# Nanobody substitutions at the surface of a non-heme iron oxygenase ferredoxin subunit

The nanobody (VHH) described here covers a surface of the non-heme iron oxygenase ferredoxin subunit that is made mostly of loops. One loop presents leucine, histidine and valine, another presents isoleucine, threonine, phenylalanine and glutamine, and a strand contributes a tryptophan.

Target sequence: MAFIEVAKLKDLEPGQAKHVKANNQEIAIFNVDGNIYATTNICLHVGGPLGEGNLEGNTITCPWHGWQYDVINGQCKTIPTFKLQTYKVKIENGKIMVDV

Starting nanobody: QVQLQESGGGLVQAGGSLRLSCAASGRTSSIDVIGWFRQAPGKEREFVATVSVILGITVYADFVKGRFTLSRDNAKNMVYLQMNSLKPEDTAVYYCGALALPPGSTPDDFDMYWGQGTQVTVSS

This is the structural model for those sequences.
Amino acid sequence: MAFIEVAKLKDLEPGQAKHVKANNQEIAIFNVDGNIYATTNICLHVGGPLGEGNLEGNTITCPWHGWQYDVINGQCKTIPTFKLQTYKVKIENGKIMVDV
Amino acid sequence: QVQLQESGGGLVQAGGSLRLSCAASGRTSSIDVIGWFRQAPGKEREFVATVSVILGITVYADFVKGRFTLSRDNAKNMVYLQMNSLKPEDTAVYYCGALALPPGSTPDDFDMYWGQGTQVTVSS
Repeated sequence: MAFIEVAKLKDLEPGQAKHVKANNQEIAIFNVDGNIYATTNICLHVGGPLGEGNLEGNTITCPWHGWQYDVINGQCKTIPTFKLQTYKVKIENGKIMVDV
Repeated sequence: QVQLQESGGGLVQAGGSLRLSCAASGRTSSIDVIGWFRQAPGKEREFVATVSVILGITVYADFVKGRFTLSRDNAKNMVYLQMNSLKPEDTAVYYCGALALPPGSTPDDFDMYWGQGTQVTVSS
């Protein structure tokens, strides 16, 4: 596992979500009031792209069927038995780094 | 509705393997997601591995780390979990779970269907 640059911090504004790829993994990154979080991009329903969804506060809504998740801890709010894989994030020299 | 029946649980030594089976019956065409969940004593039920029926996308919980493999036999309406390199912390009741979303439903209308569970016990 290693930290890999997936984006520039300037390219992910507060309230934005983005789909990125690292080490053949589909990852979603989120800016929640200046704090950057990362989860799998793969919605646990039927695989919808979480990074293309609507982020409100710390809640991402999948654009396909509206499943909702807490992006900080990965908890599925729609069906509580589900939890997303999350990834460690650090900011280094204006770069968003994800530990994959 | 949807009925699920698990089998294949048992007692196994650490490092061993088990294969769980789930037979689905009833309105199986309404299933969007099917797979495996587990509940250890004193813990909440947690996702292990699921597959989206239409897209065939399989997802695994972080703790699986390549040790478990979900597979399907659609002709028999069977879903399997091959569990290898078992650890004592894998001890739990394993449930087959299916999610059906009726036409025109909102996310709050999702119906989860559960089997009765099958006990997996991994000894040191």

Every structure and binding outcome here is computed rather than measured. Residues are numbered sequentially along each chain, not by an antibody scheme.

In the starting model, CDR1 meets target H45 through D32 and V33. In CDR2, T50, S52, L55 and V59 rest on target F82, V46, W64 and L44, respectively. CDR3 residues L99 and F110 cover target W67 and I79. The framework also takes part: F37 and F47 lie against target T81 and F82, and D62 hydrogen-bonds to target Q85. This design is the first running best, and each variant is built on the running best of the moment.

## D32Y

The D32Y variant, set against the running best, is predicted to be a weaker binder. The CDR1 aspartate hydrogen-bonds to target H45, whereas the tyrosine variant cannot be placed reliably on the target. Losing that bond may cost more than an aromatic ring can repay in this background.

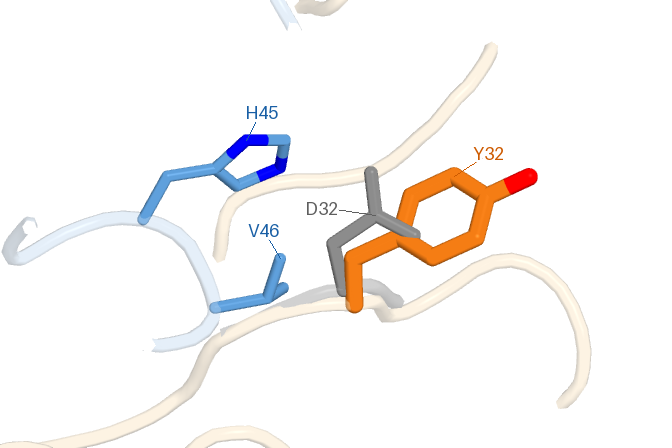
D32Y laid onto the earlier pose, with the old side chain in gray, the new one in orange and target H45 and V46 in blue. Throughout, dashed lines are the polar contacts of just the one model drawn; the text follows the consensus of the predictions, so the two can differ.

## V33I

The V33I variant is set against the running best, and its computed binding is inferior. V33 in CDR1 rests against target H45. Isoleucine adds only a methylene group, yet the binding mode becomes uncertain, perhaps because the starting arrangement has little room there.

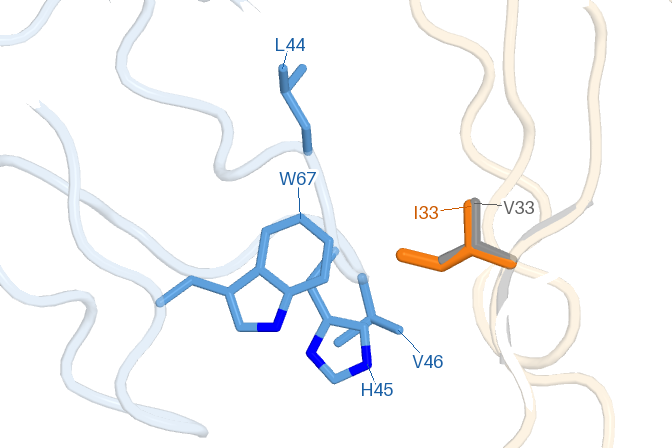
V33I laid onto the earlier pose, near target L44, H45, V46 and W67.

## T50S

The predicted effect of T50S on binding, judged against the running best, is a reduction. T50 in CDR2 touches target F82. Serine keeps the hydroxyl but lacks the methyl group, which may help cover that ring, though the variant gives no dependable structure to confirm this.

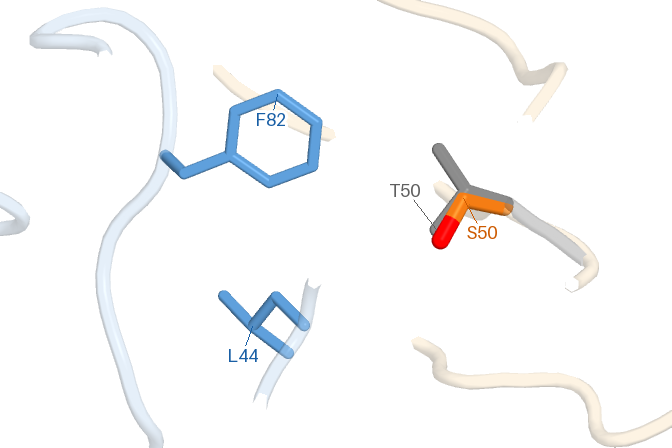
T50S laid onto the earlier pose, beside target L44 and F82.

## L55F

With L55F, the nanobody is expected to bind about as strongly as the running best. This CDR2 position trades target W64 for V46, and framework W114 picks up target T81. The gains and the loss appear to cancel, and the starting design is retained.

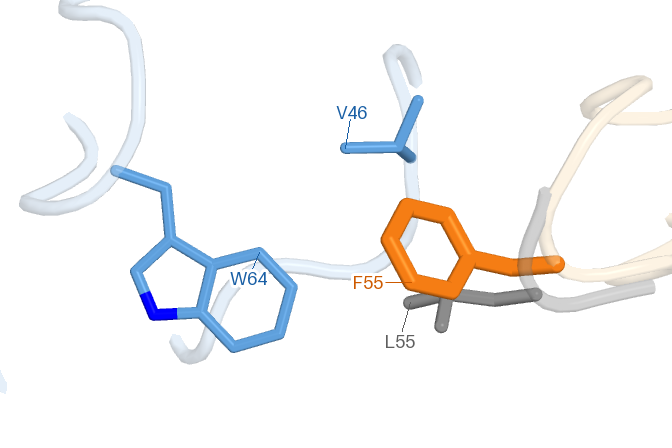
L55F with target V46 and W64.

## D32E

The D32E variant is modelled as a weaker binder than the running best. Glutamate keeps the charge of the aspartate that bonds to target H45, but no convincing complex emerges. Its longer reach may misplace the carboxylate, so charge alone seems insufficient.

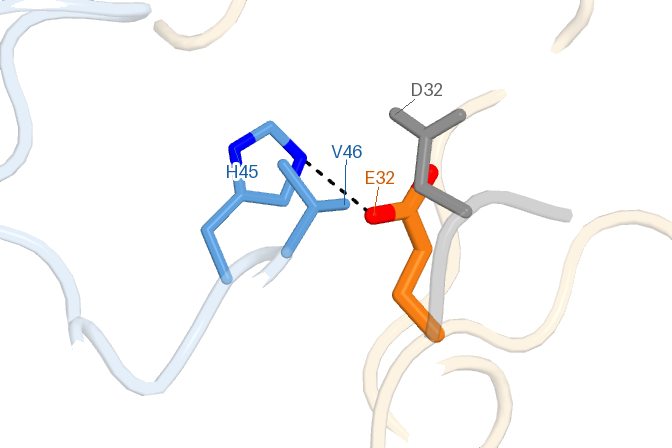
D32E with target H45 and V46.

## D32Y+T50S+L55A+D108N

Set against the running best, D32Y+T50S+L55A+D108N shows superior predicted binding, and all four substitutions are carried forward. Y32 replaces the hydrogen bond to target H45 with packing against H45 and V46, while S50 stays on target F82. A55 leaves target W64 and only grazes target I42, C43, V46 and G47. Position 108 in CDR3 has no lasting contact before or after.

The nanobody also shifts. Its S52, I54 and V59 gain contacts with target L44, V46 and K83, respectively. Binder V33 leaves target H45, and framework F47 loses both its backbone hydrogen bond to target T81 and its contact with target F82.

D32Y and T50S are each unfavorable alone. Shortening residue 55 may permit a placement that accommodates them, but no single substitution can be given the credit.

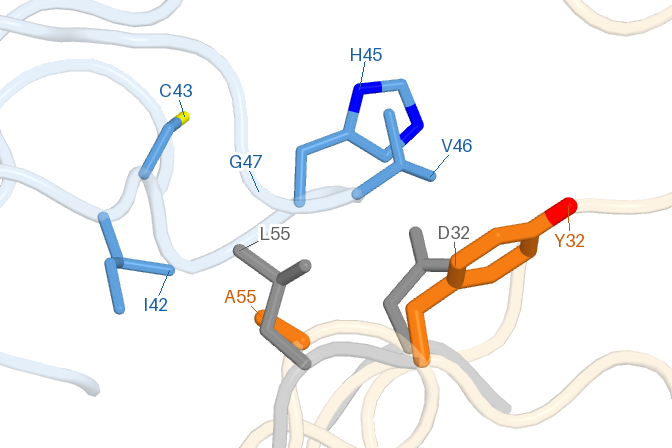
L55A and D32Y near target I42, C43, H45, V46 and G47, with the old binder laid onto the new pose.

## V33Y+I57L+L99M+F110T

The computed effect of V33Y+I57L+L99M+F110T, judged against the new running best, is a large reduction in binding. All four original residues pack against the target: V33 on L44 and F82, I57 on I42 and L44, L99 on W67, I79 and F82, and F110 on W67, T78 and I79. The variant has no reliable placement. Crowding at 33 and loss of the ring at 110 are plausible causes, but cannot be separated from the other changes.

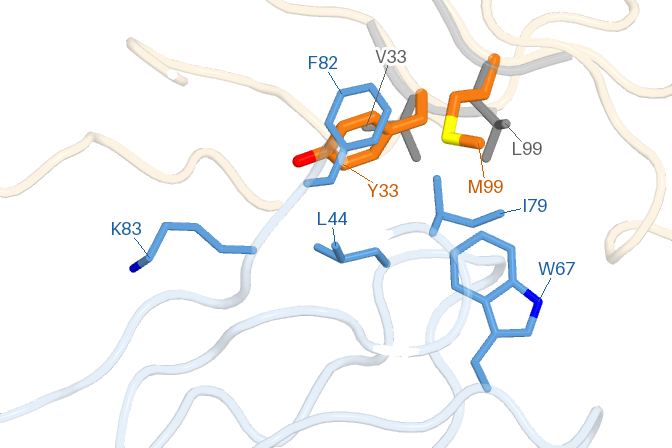
L99M and V33Y laid onto the earlier pose, among target L44, W67, I79, F82 and K83.

## A55Q

With A55Q, the nanobody is predicted to bind more weakly than the running best. Alanine only brushes the target loop, whereas glutamine settles against target I42 and G47. Neighboring binder I54, however, loses target V46. The longer polar side chain may displace a hydrophobic contact worth more than those it adds.

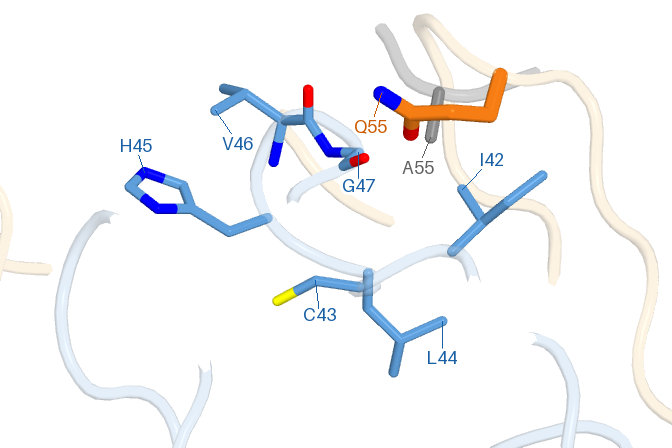
A55Q beside the target loop from I42 to G47.

## G97R

The G97R variant, set against the running best, is a far weaker binder in the prediction. G97, at the base of CDR3, lies just within reach of target F82. With arginine no trustworthy complex is obtained, probably because a long, charged side chain fits poorly beside the covered ring.

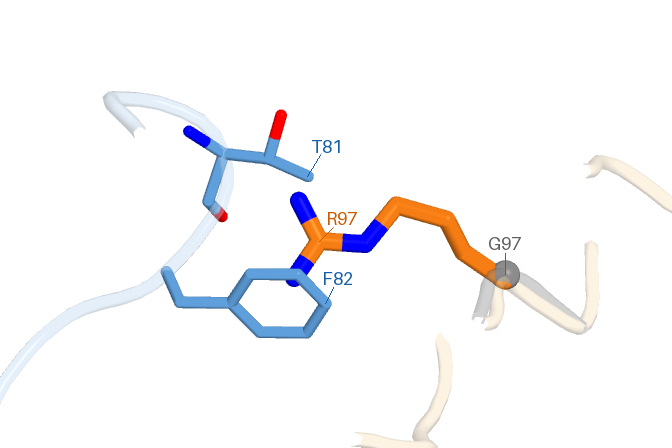
G97R laid onto the earlier pose, near target T81 and F82.

## I57T

The I57T variant is compared with the running best, and its modelled binding is about the same. Isoleucine in CDR2 touches target I42 and L44, while threonine has no persistent partner. Binder A55 gains target I42 and the backbone of binder P107 hydrogen-bonds to target H45, which may compensate. I57 is retained.

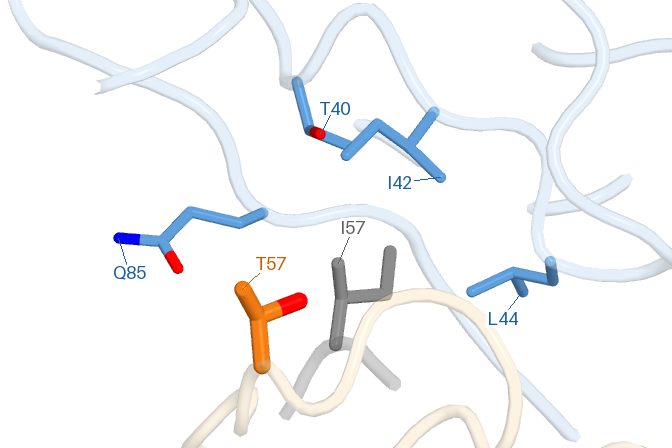
I57T with target T40, I42, L44 and Q85.

## M112F

The expected effect of M112F, relative to the running best, is a reduction in binding. Methionine in CDR3 lies on target T81 and F82. Phenylalanine keeps both and adds target I79, but binder L99 loses target F82. A rigid ring may obstruct its neighbor where flexible methionine shares the space.

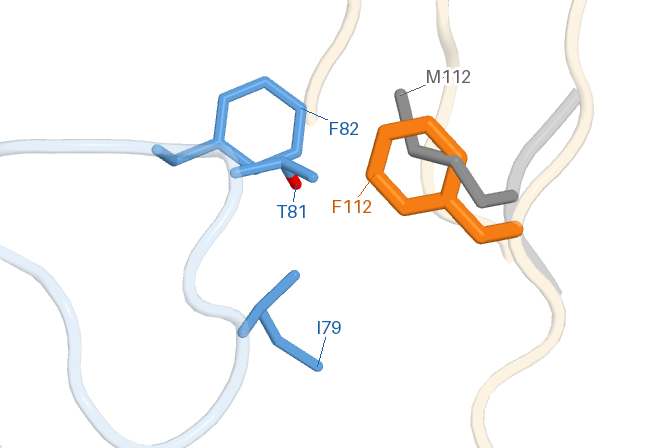
M112F with target I79, T81 and F82.

## S52W+I57L+T58V+G97Y

With S52W+I57L+T58V+G97Y, the nanobody is computed to bind far more weakly than the running best. S52 nestles against target L44 and hydrogen-bonds to its backbone, and I57 touches target I42 and L44. T58 and G97 only skim target Q85 and F82, respectively. The variant's placement is unresolved. Large rings at the small positions 52 and 97 are likely suspects, although neither is tested alone.

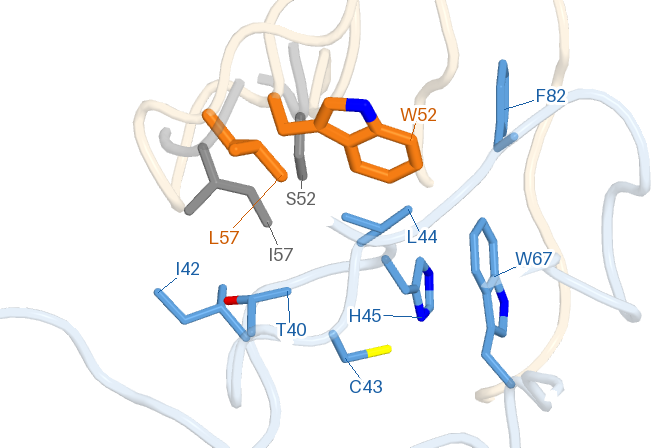
S52W and I57L among target T40, I42, C43, L44, H45, W67 and F82.

## Y32E

The Y32E variant is predicted to be a weaker binder than the running best. Glutamate hydrogen-bonds to target H45 in place of tyrosine's packing on H45 and V46. Binder V33 regains target H45, F47 regains target F82, and S52 bonds to the target H45 backbone. In exchange, binder S50, S52 and I54 stop packing against target F82, L44 and V46, respectively. This partial return to the starting contacts suggests that tyrosine helps hold the shifted arrangement.

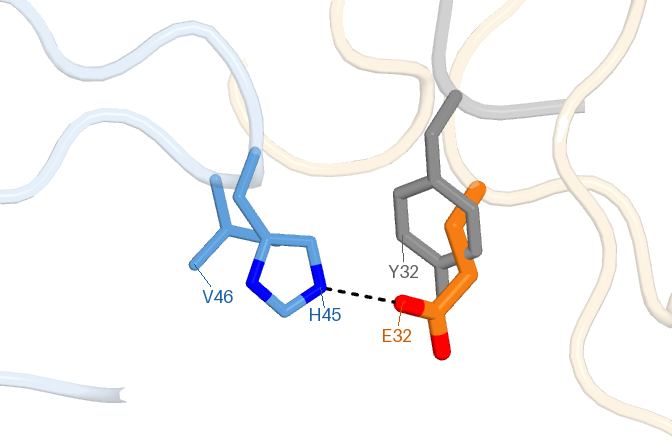
Y32E with target H45 and V46.

## Y32V+S52Y+L101I+F110L

Set against the running best, Y32V+S52Y+L101I+F110L has far inferior computed binding. It removes the Y32 ring from target H45 and V46 and the F110 ring from target W67, T78 and I79. It also adds bulk where S52 bonds to the backbone of target L44. L101 in CDR3 has no regular contact to lose. Without a credible model of the complex, the cause could be lost packing, crowding or both.

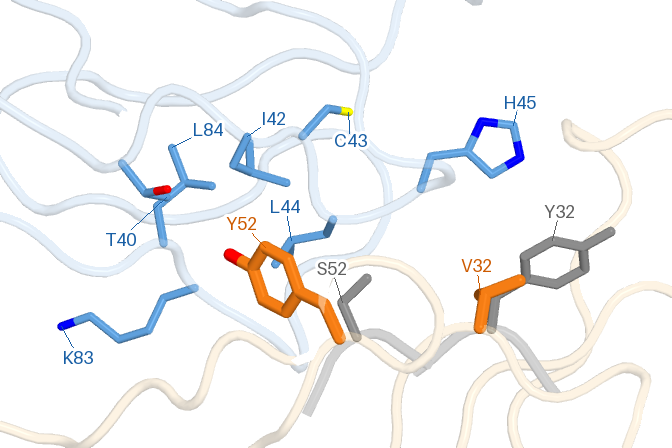
S52Y and Y32V among target T40, I42, C43, L44, H45, K83 and L84.

## V33T+S50N+V59A+F110Y

The modelled effect of V33T+S50N+V59A+F110Y, judged against the running best, is a reduction in binding. T33 and N50 both stay on target F82 and form hydrogen bonds to the backbone of target L44 and K83, respectively. However, A59 loses target K83, Y110 keeps only target I79, and binder S52 no longer packs against target L44, although A55 gains target I42. Polar groups must shed water to bond at an interface, so the new bonds may not repay the lost packing.

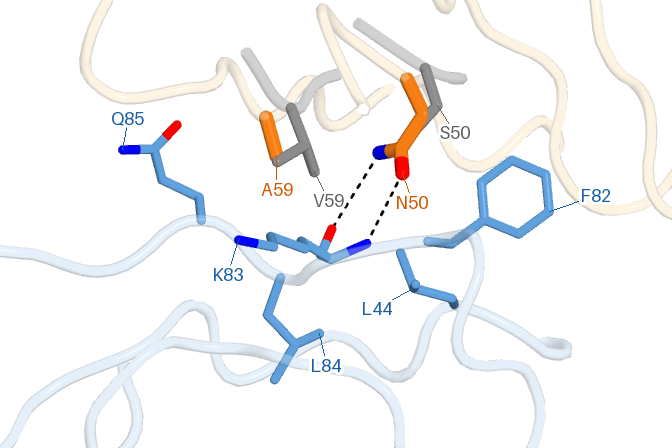
V59A and S50N with target L44, F82, K83, L84 and Q85.

## V59K

With V59K, the nanobody is expected to bind far more weakly than the running best. V59 in CDR2 lies along target K83, L84 and Q85, and the lysine variant finds no well-defined position. Its length, and a positive charge close to target K83, may both be unfavorable.

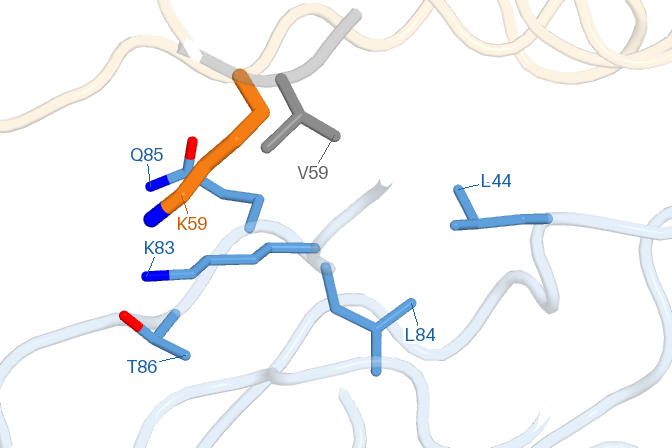
V59K with target L44, K83, L84, Q85 and T86.

## L99R

The L99R variant, set against the running best, is predicted to be a far weaker binder. L99 sits among target W67, I79 and F82, and with arginine the model of the complex is unreliable. The likely problem is burying a charge among hydrophobic residues that cannot neutralize it.

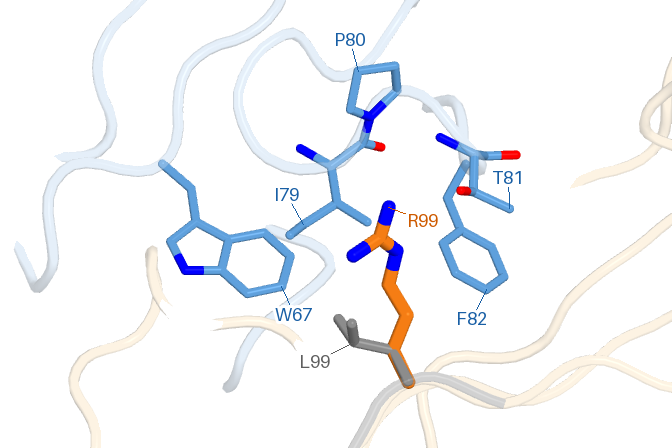
L99R laid onto the earlier pose, among target W67, I79, P80, T81 and F82.

## P107T

The P107T variant is set against the running best, and its computed binding is superior, so T107 is carried forward. Proline in CDR3 touches target H65, whereas threonine makes no sustained contact with the target. The contacts do not explain the gain, though removing proline's backbone constraint might let the loop settle more easily.

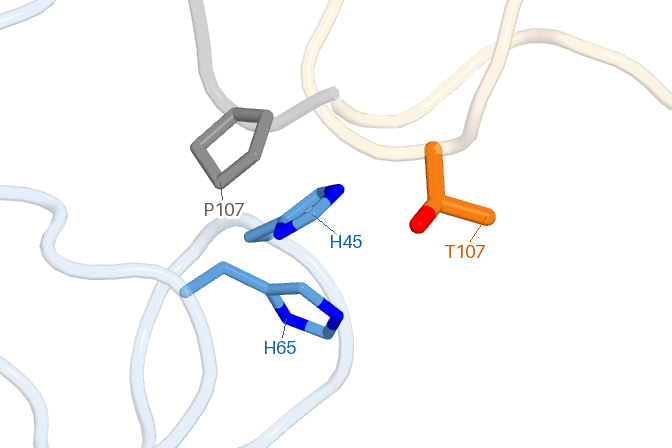
P107T near target H45 and H65, with the old binder laid onto the new pose.

## V33I in the T107 background

The predicted effect of V33I on binding, judged against the running best, is a large improvement, and the substitution is kept. Valine at this stage touches only target F82, while isoleucine reaches target L44, W67 and F82, apparently filling a hydrophobic space between them. The same substitution is unfavorable in the starting design, where residue 33 faces target H45, so its value seems to depend on how the nanobody sits.

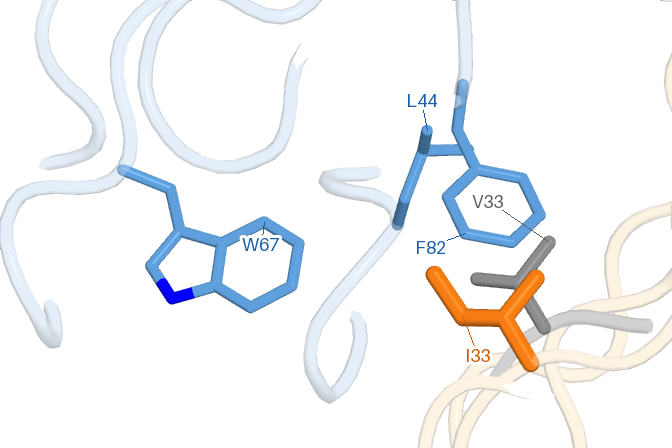
V33I with target L44, W67 and F82.

## D32Y+V33I+T50S+L55A+P107T+D108N

The overall best design carries these six substitutions. Its interface is modelled with confidence, and its predicted binding is far better than that of the starting nanobody.

Final nanobody: QVQLQESGGGLVQAGGSLRLSCAASGRTSSIYIIGWFRQAPGKEREFVASVSVIAGITVYADFVKGRFTLSRDNAKNMVYLQMNSLKPEDTAVYYCGALALPPGSTTNDFDMYWGQGTQVTVSS

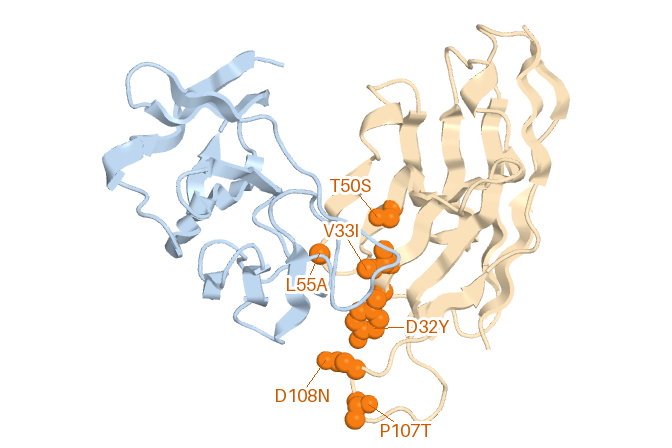
The whole final complex, with the target in pale blue, the binder in pale orange and the side chains that differ from the start as orange spheres.

## What this target wants from a binder

The predictions favor close hydrophobic coverage of target L44, W67, I79 and F82. Aliphatic I33 and L99 supply its center. Around them, binder F110 lays a ring against target H45 and W67, while flexible M112 and framework F37 cover target T81 and F82. In this arrangement, tyrosine at binder position 32 is preferred to glutamate against target H45 and V46.

In CDR2, the predictions favor compact side chains: S50 on target F82, S52 bonded to the backbone of target L44, A55 alongside I54 on target V46, and V59 along target K83 to Q85. Binder position 57 tolerates threonine, and in CDR3 threonine is preferred to proline at 107.

They disfavor long, positively charged residues at binder positions 59, 97 and 99, as well as glutamine at 55 and phenylalanine at 112. Aromatics at 33 or 52 and replacements for F110 also look risky, although they appear only in combinations. An added contact or hydrogen bond tends not to help when neighboring packing is lost, and a substitution rejected in one pose deserves another test once the pose changes.